# Side-chain variants of a minibinder against a Lactuca GST N-terminal domain-containing protein

The site on this Lactuca GST N-terminal domain-containing protein posed a problem of mixed chemistry: its largely helical surface interleaved aliphatic and aromatic side chains with polar and charged ones. A binder had to cover the former without leaving the latter cut off from both water and hydrogen-bonding partners.

Target sequence: MVLKVYADRLSQPSRSVLLFCKIIGIDFEEIQVEVLKNQRFSPEYKAINPMSQVPAIVHGHFKLFESHAILIYLSCSFPGVANHWYPSDVSKRAKIHSVLDWHHSNLHRGSVGLILNTIMAPKGFPSSPQAAKEAEKILMKSLYKLETFWLKDGSFLVGSSHHRLQISV

Starting design, a three-helix minibinder of 84 residues: SAKENLQKIIDAQESISEKMAEKLKKKAEKINPDAGEFIEDQKEDAKKLYKELKKSIDSGNSISAFMAFLYIEQYFDFYLFLLN

None of these binders was made or assayed, and all structures and outcomes were computed. Each variant was built on and compared with the best design so far, called the current lead, and mutations were carried forward only where stated.

## Lys27 to Phe and Phe81 to His

Mutating Lys27 to Phe in helix 1 and Phe81 to His in helix 3 was predicted to be severely damaging. Lys27 had lain against target Trp85 and hydrogen-bonded to the backbone of target His84, while Phe81 had filled a pocket lined by target Leu71, Ile72, Tyr86, Ile96 and Leu100. The variant could not be placed reliably on the target. A polar imidazole probably suited that hydrophobic pocket poorly, although neither mutation was examined alone.

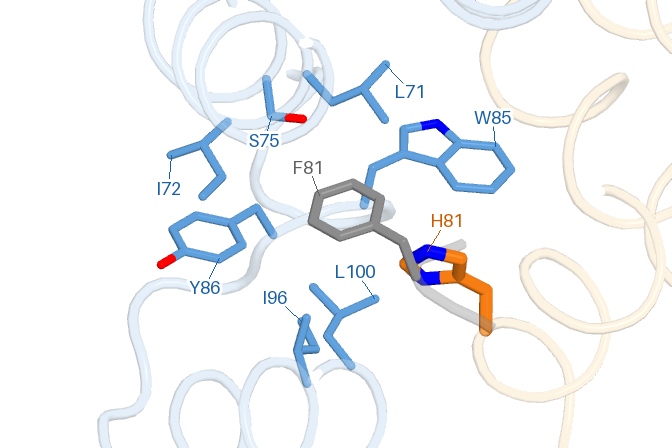
Phe81 to His, overlaid on the earlier pose near target Leu71, Ile72, Tyr86 and Leu100, with the old side chain gray, the new one orange and target residues blue. Here and below, any dashes link polar atoms that lie close in one sampled model; the description keeps to bonds found in a majority of the models.

## Phe69 to Leu

With Phe69 to Leu in helix 3, the modelled interface deteriorated sharply. The ring had rested on target Ser111 and Ile115, and without it no dependable binding mode emerged. Because leucine is also nonpolar, the size or flat face of the ring appeared to matter.

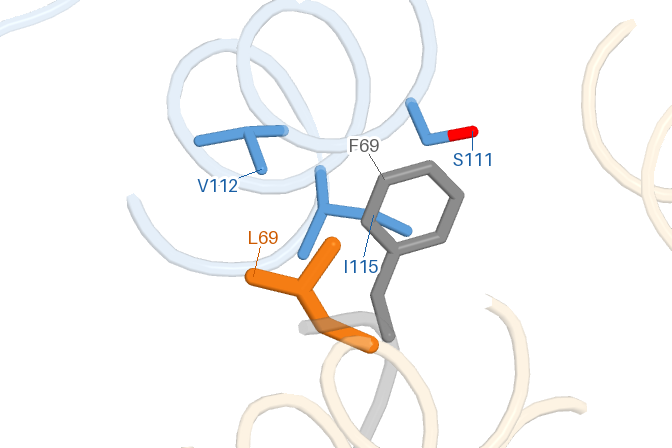
Phe69 to Leu beside target Ser111, Val112 and Ile115.

## Ile9 to Leu

Ile9 to Leu in helix 1 was predicted to be tolerated, with essentially no change, and was not retained. Leucine kept the packing against target Leu139 and Met140 but lost that against Glu136. This patch seemed to accept either branching pattern in an aliphatic side chain of this size.

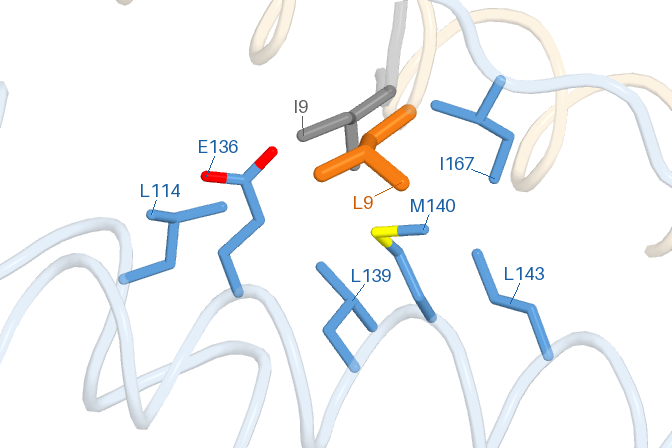
Ile9 to Leu among target Glu136, Leu139 and Met140.

## Asp77 to Tyr

The variant carrying Asp77 to Tyr in helix 3 underperformed in silico. Aspartate had sat against target His68 and His103, hydrogen-bonding to the former. Tyrosine bonded instead to target Ser16 and also reached Leu71 and Leu100, but the binder shifted and its Leu24 left target Trp85. Accommodating the rigid ring may have cost more elsewhere than it gained locally.

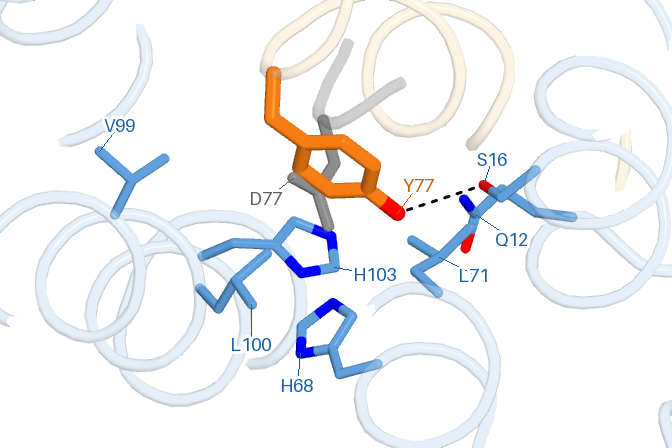
Asp77 to Tyr near target Ser16, His68 and His103, with the old binder overlaid on the new pose.

## Met20 to Asp

Met20 to Asp in helix 1 was expected to give a much weaker binder. Methionine had nestled against target Leu146 and Leu151, and the variant had no well-defined placement. The likely cause was the cost of stripping water from a carboxylate beside leucines that could not compensate its charge.

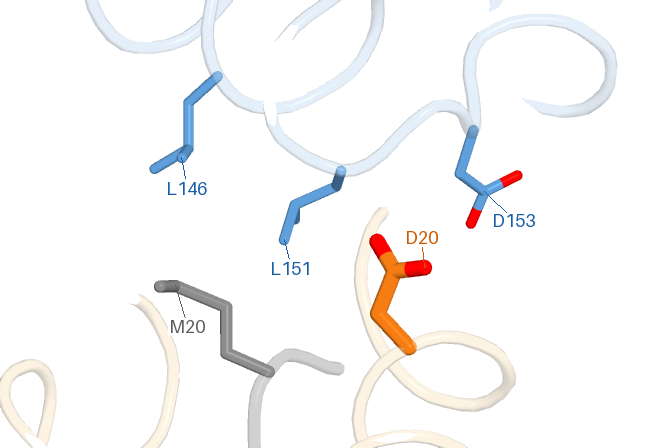
Met20 to Asp, overlaid on the earlier pose near target Leu146, Leu151 and Asp153.

## Leu82 to Met

Leu82 to Met in helix 3 improved the modelled interface, and this variant became the current lead. Methionine preserved the contacts with target Phe20 and Trp85 and added one with Ile23, suggesting that a longer, flexible chain fitted this nonpolar patch better. Elsewhere, binder Ala12 and Ile16 gained contact with target Phe156, and binder Leu80 exchanged target Leu146 for Trp102.

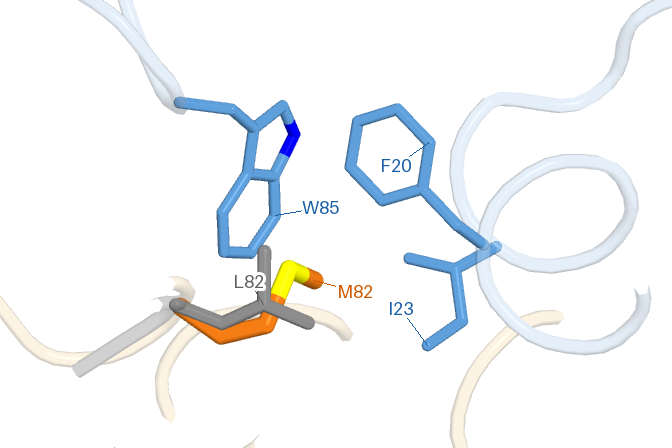
Leu82 to Met with target Phe20, Ile23 and Trp85.

## Ile16 to Arg

Changing Ile16 to Arg in helix 1 was predicted to be highly damaging. Isoleucine had engaged target Leu143, Leu146, Glu147 and Phe156, whereas arginine only grazed Leu143 and Phe156. The binder moved, and its Leu6 and Ile9 also lost contacts. A long, charged side chain apparently could not settle on this mostly hydrophobic surface, despite the nearby glutamate.

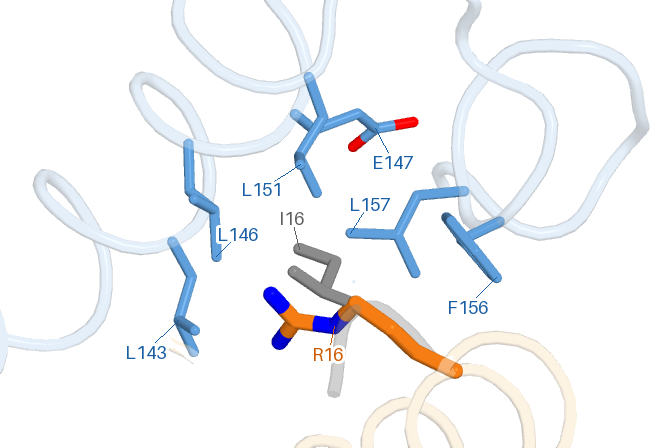
Ile16 to Arg near target Leu143, Leu146, Glu147 and Phe156.

## Asp45 to Asn and Phe69 to Asn

Together, Asp45 to Asn in helix 2 and Phe69 to Asn in helix 3 underperformed badly in silico. Neutralizing binder position 45 removed a salt bridge to target Arg15 and left no persistent contact. Binder Asn69 still touched target Ile115 but no longer Ser111. Given the earlier leucine result, losing the ring may have been sufficient, so the value of the salt bridge remained unresolved.

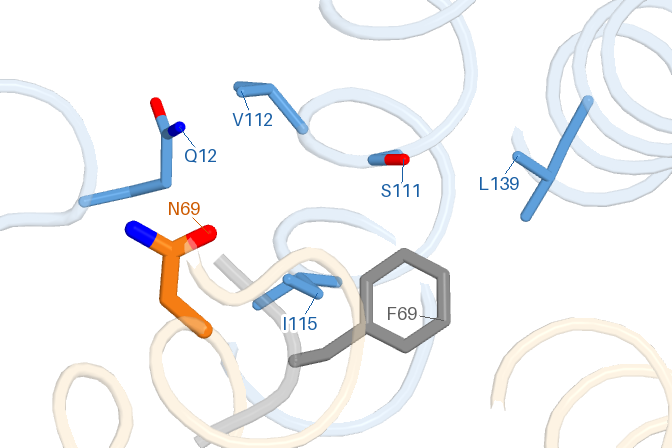
Phe69 to Asn near target Ser111, Val112 and Ile115.

## Phe66 to Glu and Tyr75 to Phe

The modelled interface deteriorated when Phe66 to Glu was combined with Tyr75 to Phe, both in helix 3. Phe66 had covered target Ile115, Leu116 and Met120, but in the repositioned binder the glutamate lay against target Leu10. The ring at binder position 75 moved from target Gln12 to Leu19. Placing a charge on a nonpolar patch plausibly drove the rearrangement, though the missing hydroxyl could have contributed.

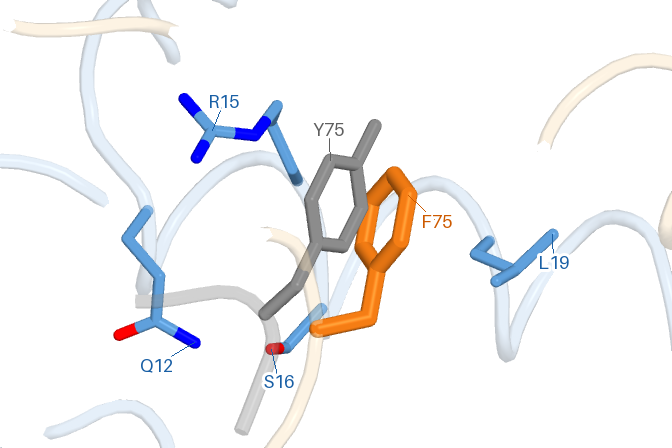
Tyr75 to Phe with target Gln12, Arg15, Ser16 and Leu19.

## Phe66 to Leu and Glu73 to Asp

A much weaker binder was expected from Phe66 to Leu with Glu73 to Asp, both in helix 3. Leu66 retained the ring's partners, target Ile115, Leu116 and Met120. Asp73 still hydrogen-bonded to target His108, but lost the bond to its backbone and the packing on target His103 and Ser111, and now bonded to His103 through its own backbone. These changes pointed to insufficient reach at binder position 73, without excluding a cost from the smaller residue at 66.

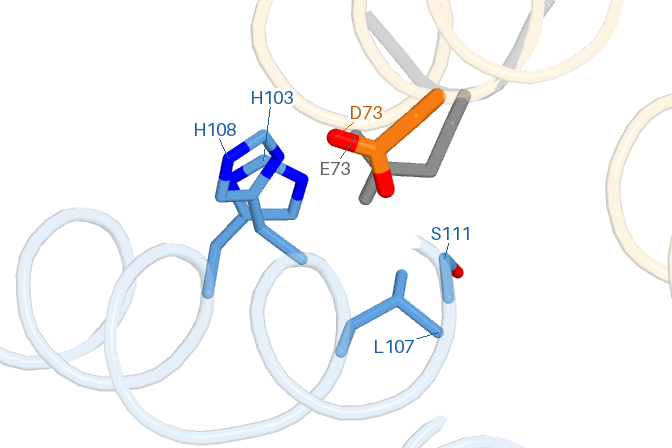
Glu73 to Asp among target His103, Leu107, His108 and Ser111.

## Asp77 to Glu and Phe78 to Leu

The adjacent helix 3 mutations Asp77 to Glu and Phe78 to Leu were predicted to be damaging. Glu77 kept the hydrogen bond to target His68 but no longer packed against it, and Leu78 held target Leu19, Phe20 and Leu71 while losing Ser16. The salt bridge from binder Asp45 to target Arg15 also disappeared. The fit had probably loosened, although neither mutation could be singled out.

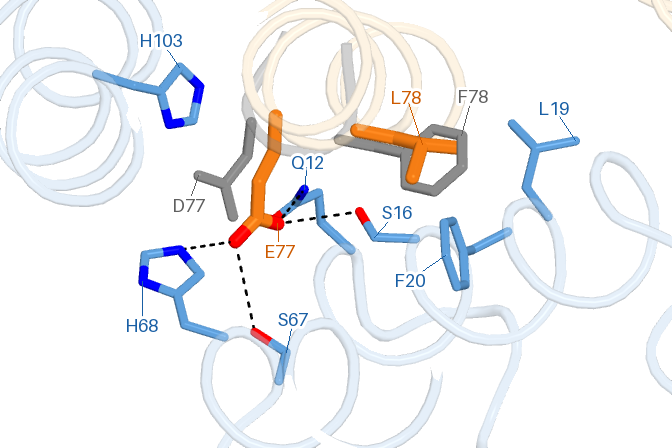
Asp77 to Glu and Phe78 to Leu near target Ser16, Leu19, Phe20, His68 and His103.

## Leu24 to Ala

Truncating Leu24 to Ala in helix 1 made the modelled interface deteriorate greatly. Leucine had leaned on target Trp85, whereas alanine made no lasting contact with the target, and binder Ile16, Lys19 and Asp45 lost interactions too. Since alanine favors helices, lost coverage of the indole seemed a likelier cause than reduced helix propensity.

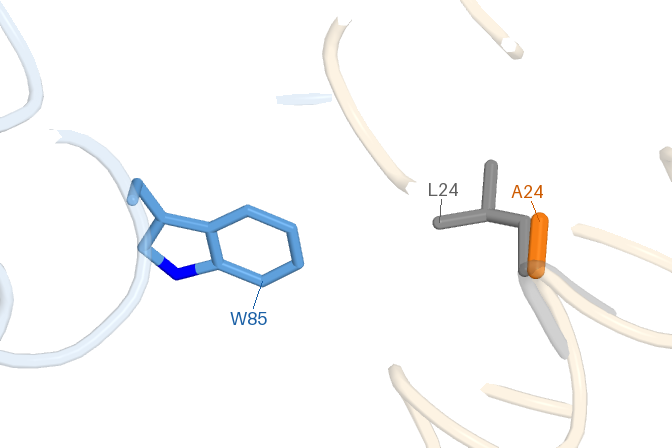
Leu24 to Ala beside target Trp85.

## Phe69 to Leu in the Met82 background

Phe69 to Leu, now made in the current lead containing Met82, underperformed by a wide margin in silico. Leucine reached target Ile115 but not Ser111, and binder Gln42 and Ile57 lost their respective contacts with target Leu19 and Ile119. The agreement across backgrounds strengthened the inference that this helix 3 position needed a broad ring.

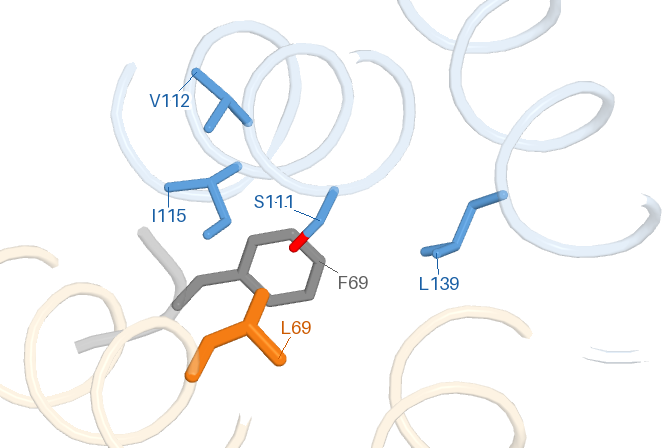
Phe69 to Leu with target Ser111, Val112, Ile115 and Leu139.

## Lys23 to Arg and Glu73 to Arg

Pairing Lys23 to Arg in helix 1 with Glu73 to Arg in helix 3 was expected to weaken binding greatly. Binder Arg23 kept the packing on target Leu151, adding a hydrogen bond to its backbone and a salt bridge to target Asp153. Binder Arg73 still bonded to target His108 but lost the bonds to its backbone and to His103, and the binder shifted. Disruption around the histidines probably outweighed the gains, although the mutations were not separated.

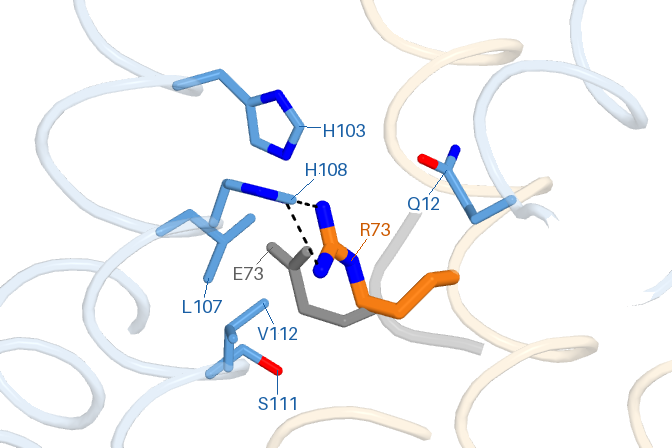
Glu73 to Arg near target His103, His108 and Ser111.

## Tyr71 to Gln

Tyr71 to Gln in helix 3 was predicted to be advantageous and joined Met82 in the current lead. Tyrosine had spread across target Leu10, Ser11, Gln12 and Arg15 and bonded to the backbone of Arg9. Glutamine bonded to the backbone of target Leu10 instead, keeping the Arg15 hydrogen bond and the Gln12 packing. A slimmer amide may have suited this polar edge, but the contacts, which diminished overall, did not explain the gain.

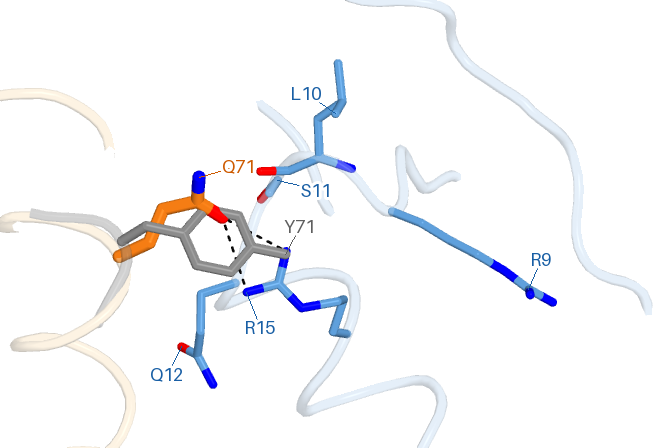
Tyr71 to Gln alongside target Arg9, Leu10, Ser11, Gln12 and Arg15.

## Gln42 to Tyr and Asp77 to Lys

The variant with Gln42 to Tyr in helix 2 and Asp77 to Lys in helix 3 outperformed the current lead in silico and replaced it. Gln42 had touched only target Leu19, whereas tyrosine also lay against target Arg15 and Ser16 and hydrogen-bonded to Gln12 and Ser16. Lys77 gave up the aspartate's hydrogen bonds to target His68 and His103, but bonded to His68 through its own backbone and packed against both histidines and Leu100. Binder Asp45 regained its salt bridge to target Arg15. Flexible lysine may have fitted where tyrosine had not, but the benefit could be assigned only to the pair.

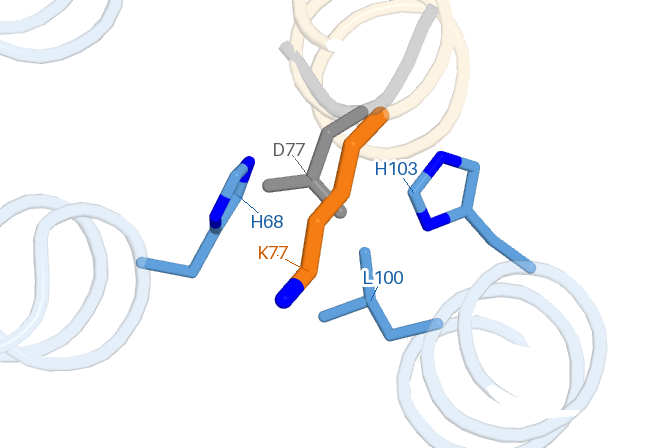
Asp77 to Lys with target His68, Leu100 and His103.

## The resulting design and the target's preferences

The best design overall combined Gln42 to Tyr, Tyr71 to Gln, Asp77 to Lys and Leu82 to Met. Its interface was modelled with confidence, and it was expected to be a much stronger binder than the starting design.

Final sequence: SAKENLQKIIDAQESISEKMAEKLKKKAEKINPDAGEFIEDYKEDAKKLYKELKKSIDSGNSISAFMAFLQIEQYFKFYLFMLN

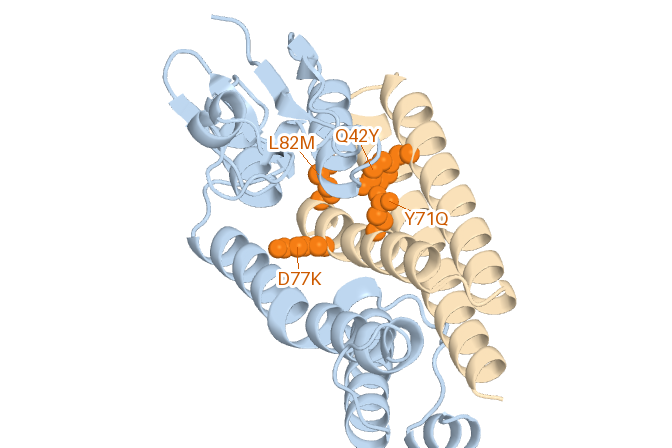
The final complex, with the target pale blue, the binder pale orange and side chains that differ from the start shown as orange spheres.

The predictions favored a hydrophobic face along binder helices 1 and 3. Single mutations supported sizeable nonpolar residues at positions 16 and 20 against target Leu143, Leu146 and Leu151, leucine at 24 against target Trp85, phenylalanine at 69 over target Ser111 and Ile115, and methionine at 82 beside target Phe20. Position 9 accepted isoleucine or leucine. Paired mutations suggested, less firmly, keeping phenylalanine at 66, 78 and 81.

At the polar parts of the site, the predictions favored glutamine at binder position 71 and, on paired evidence only, glutamate at 73 spanning target His103 and His108, and tyrosine at 42 together with lysine at 77. They disfavored charged or polar groups on the hydrophobic patches, smaller side chains at 24 or 69, and tyrosine at 77.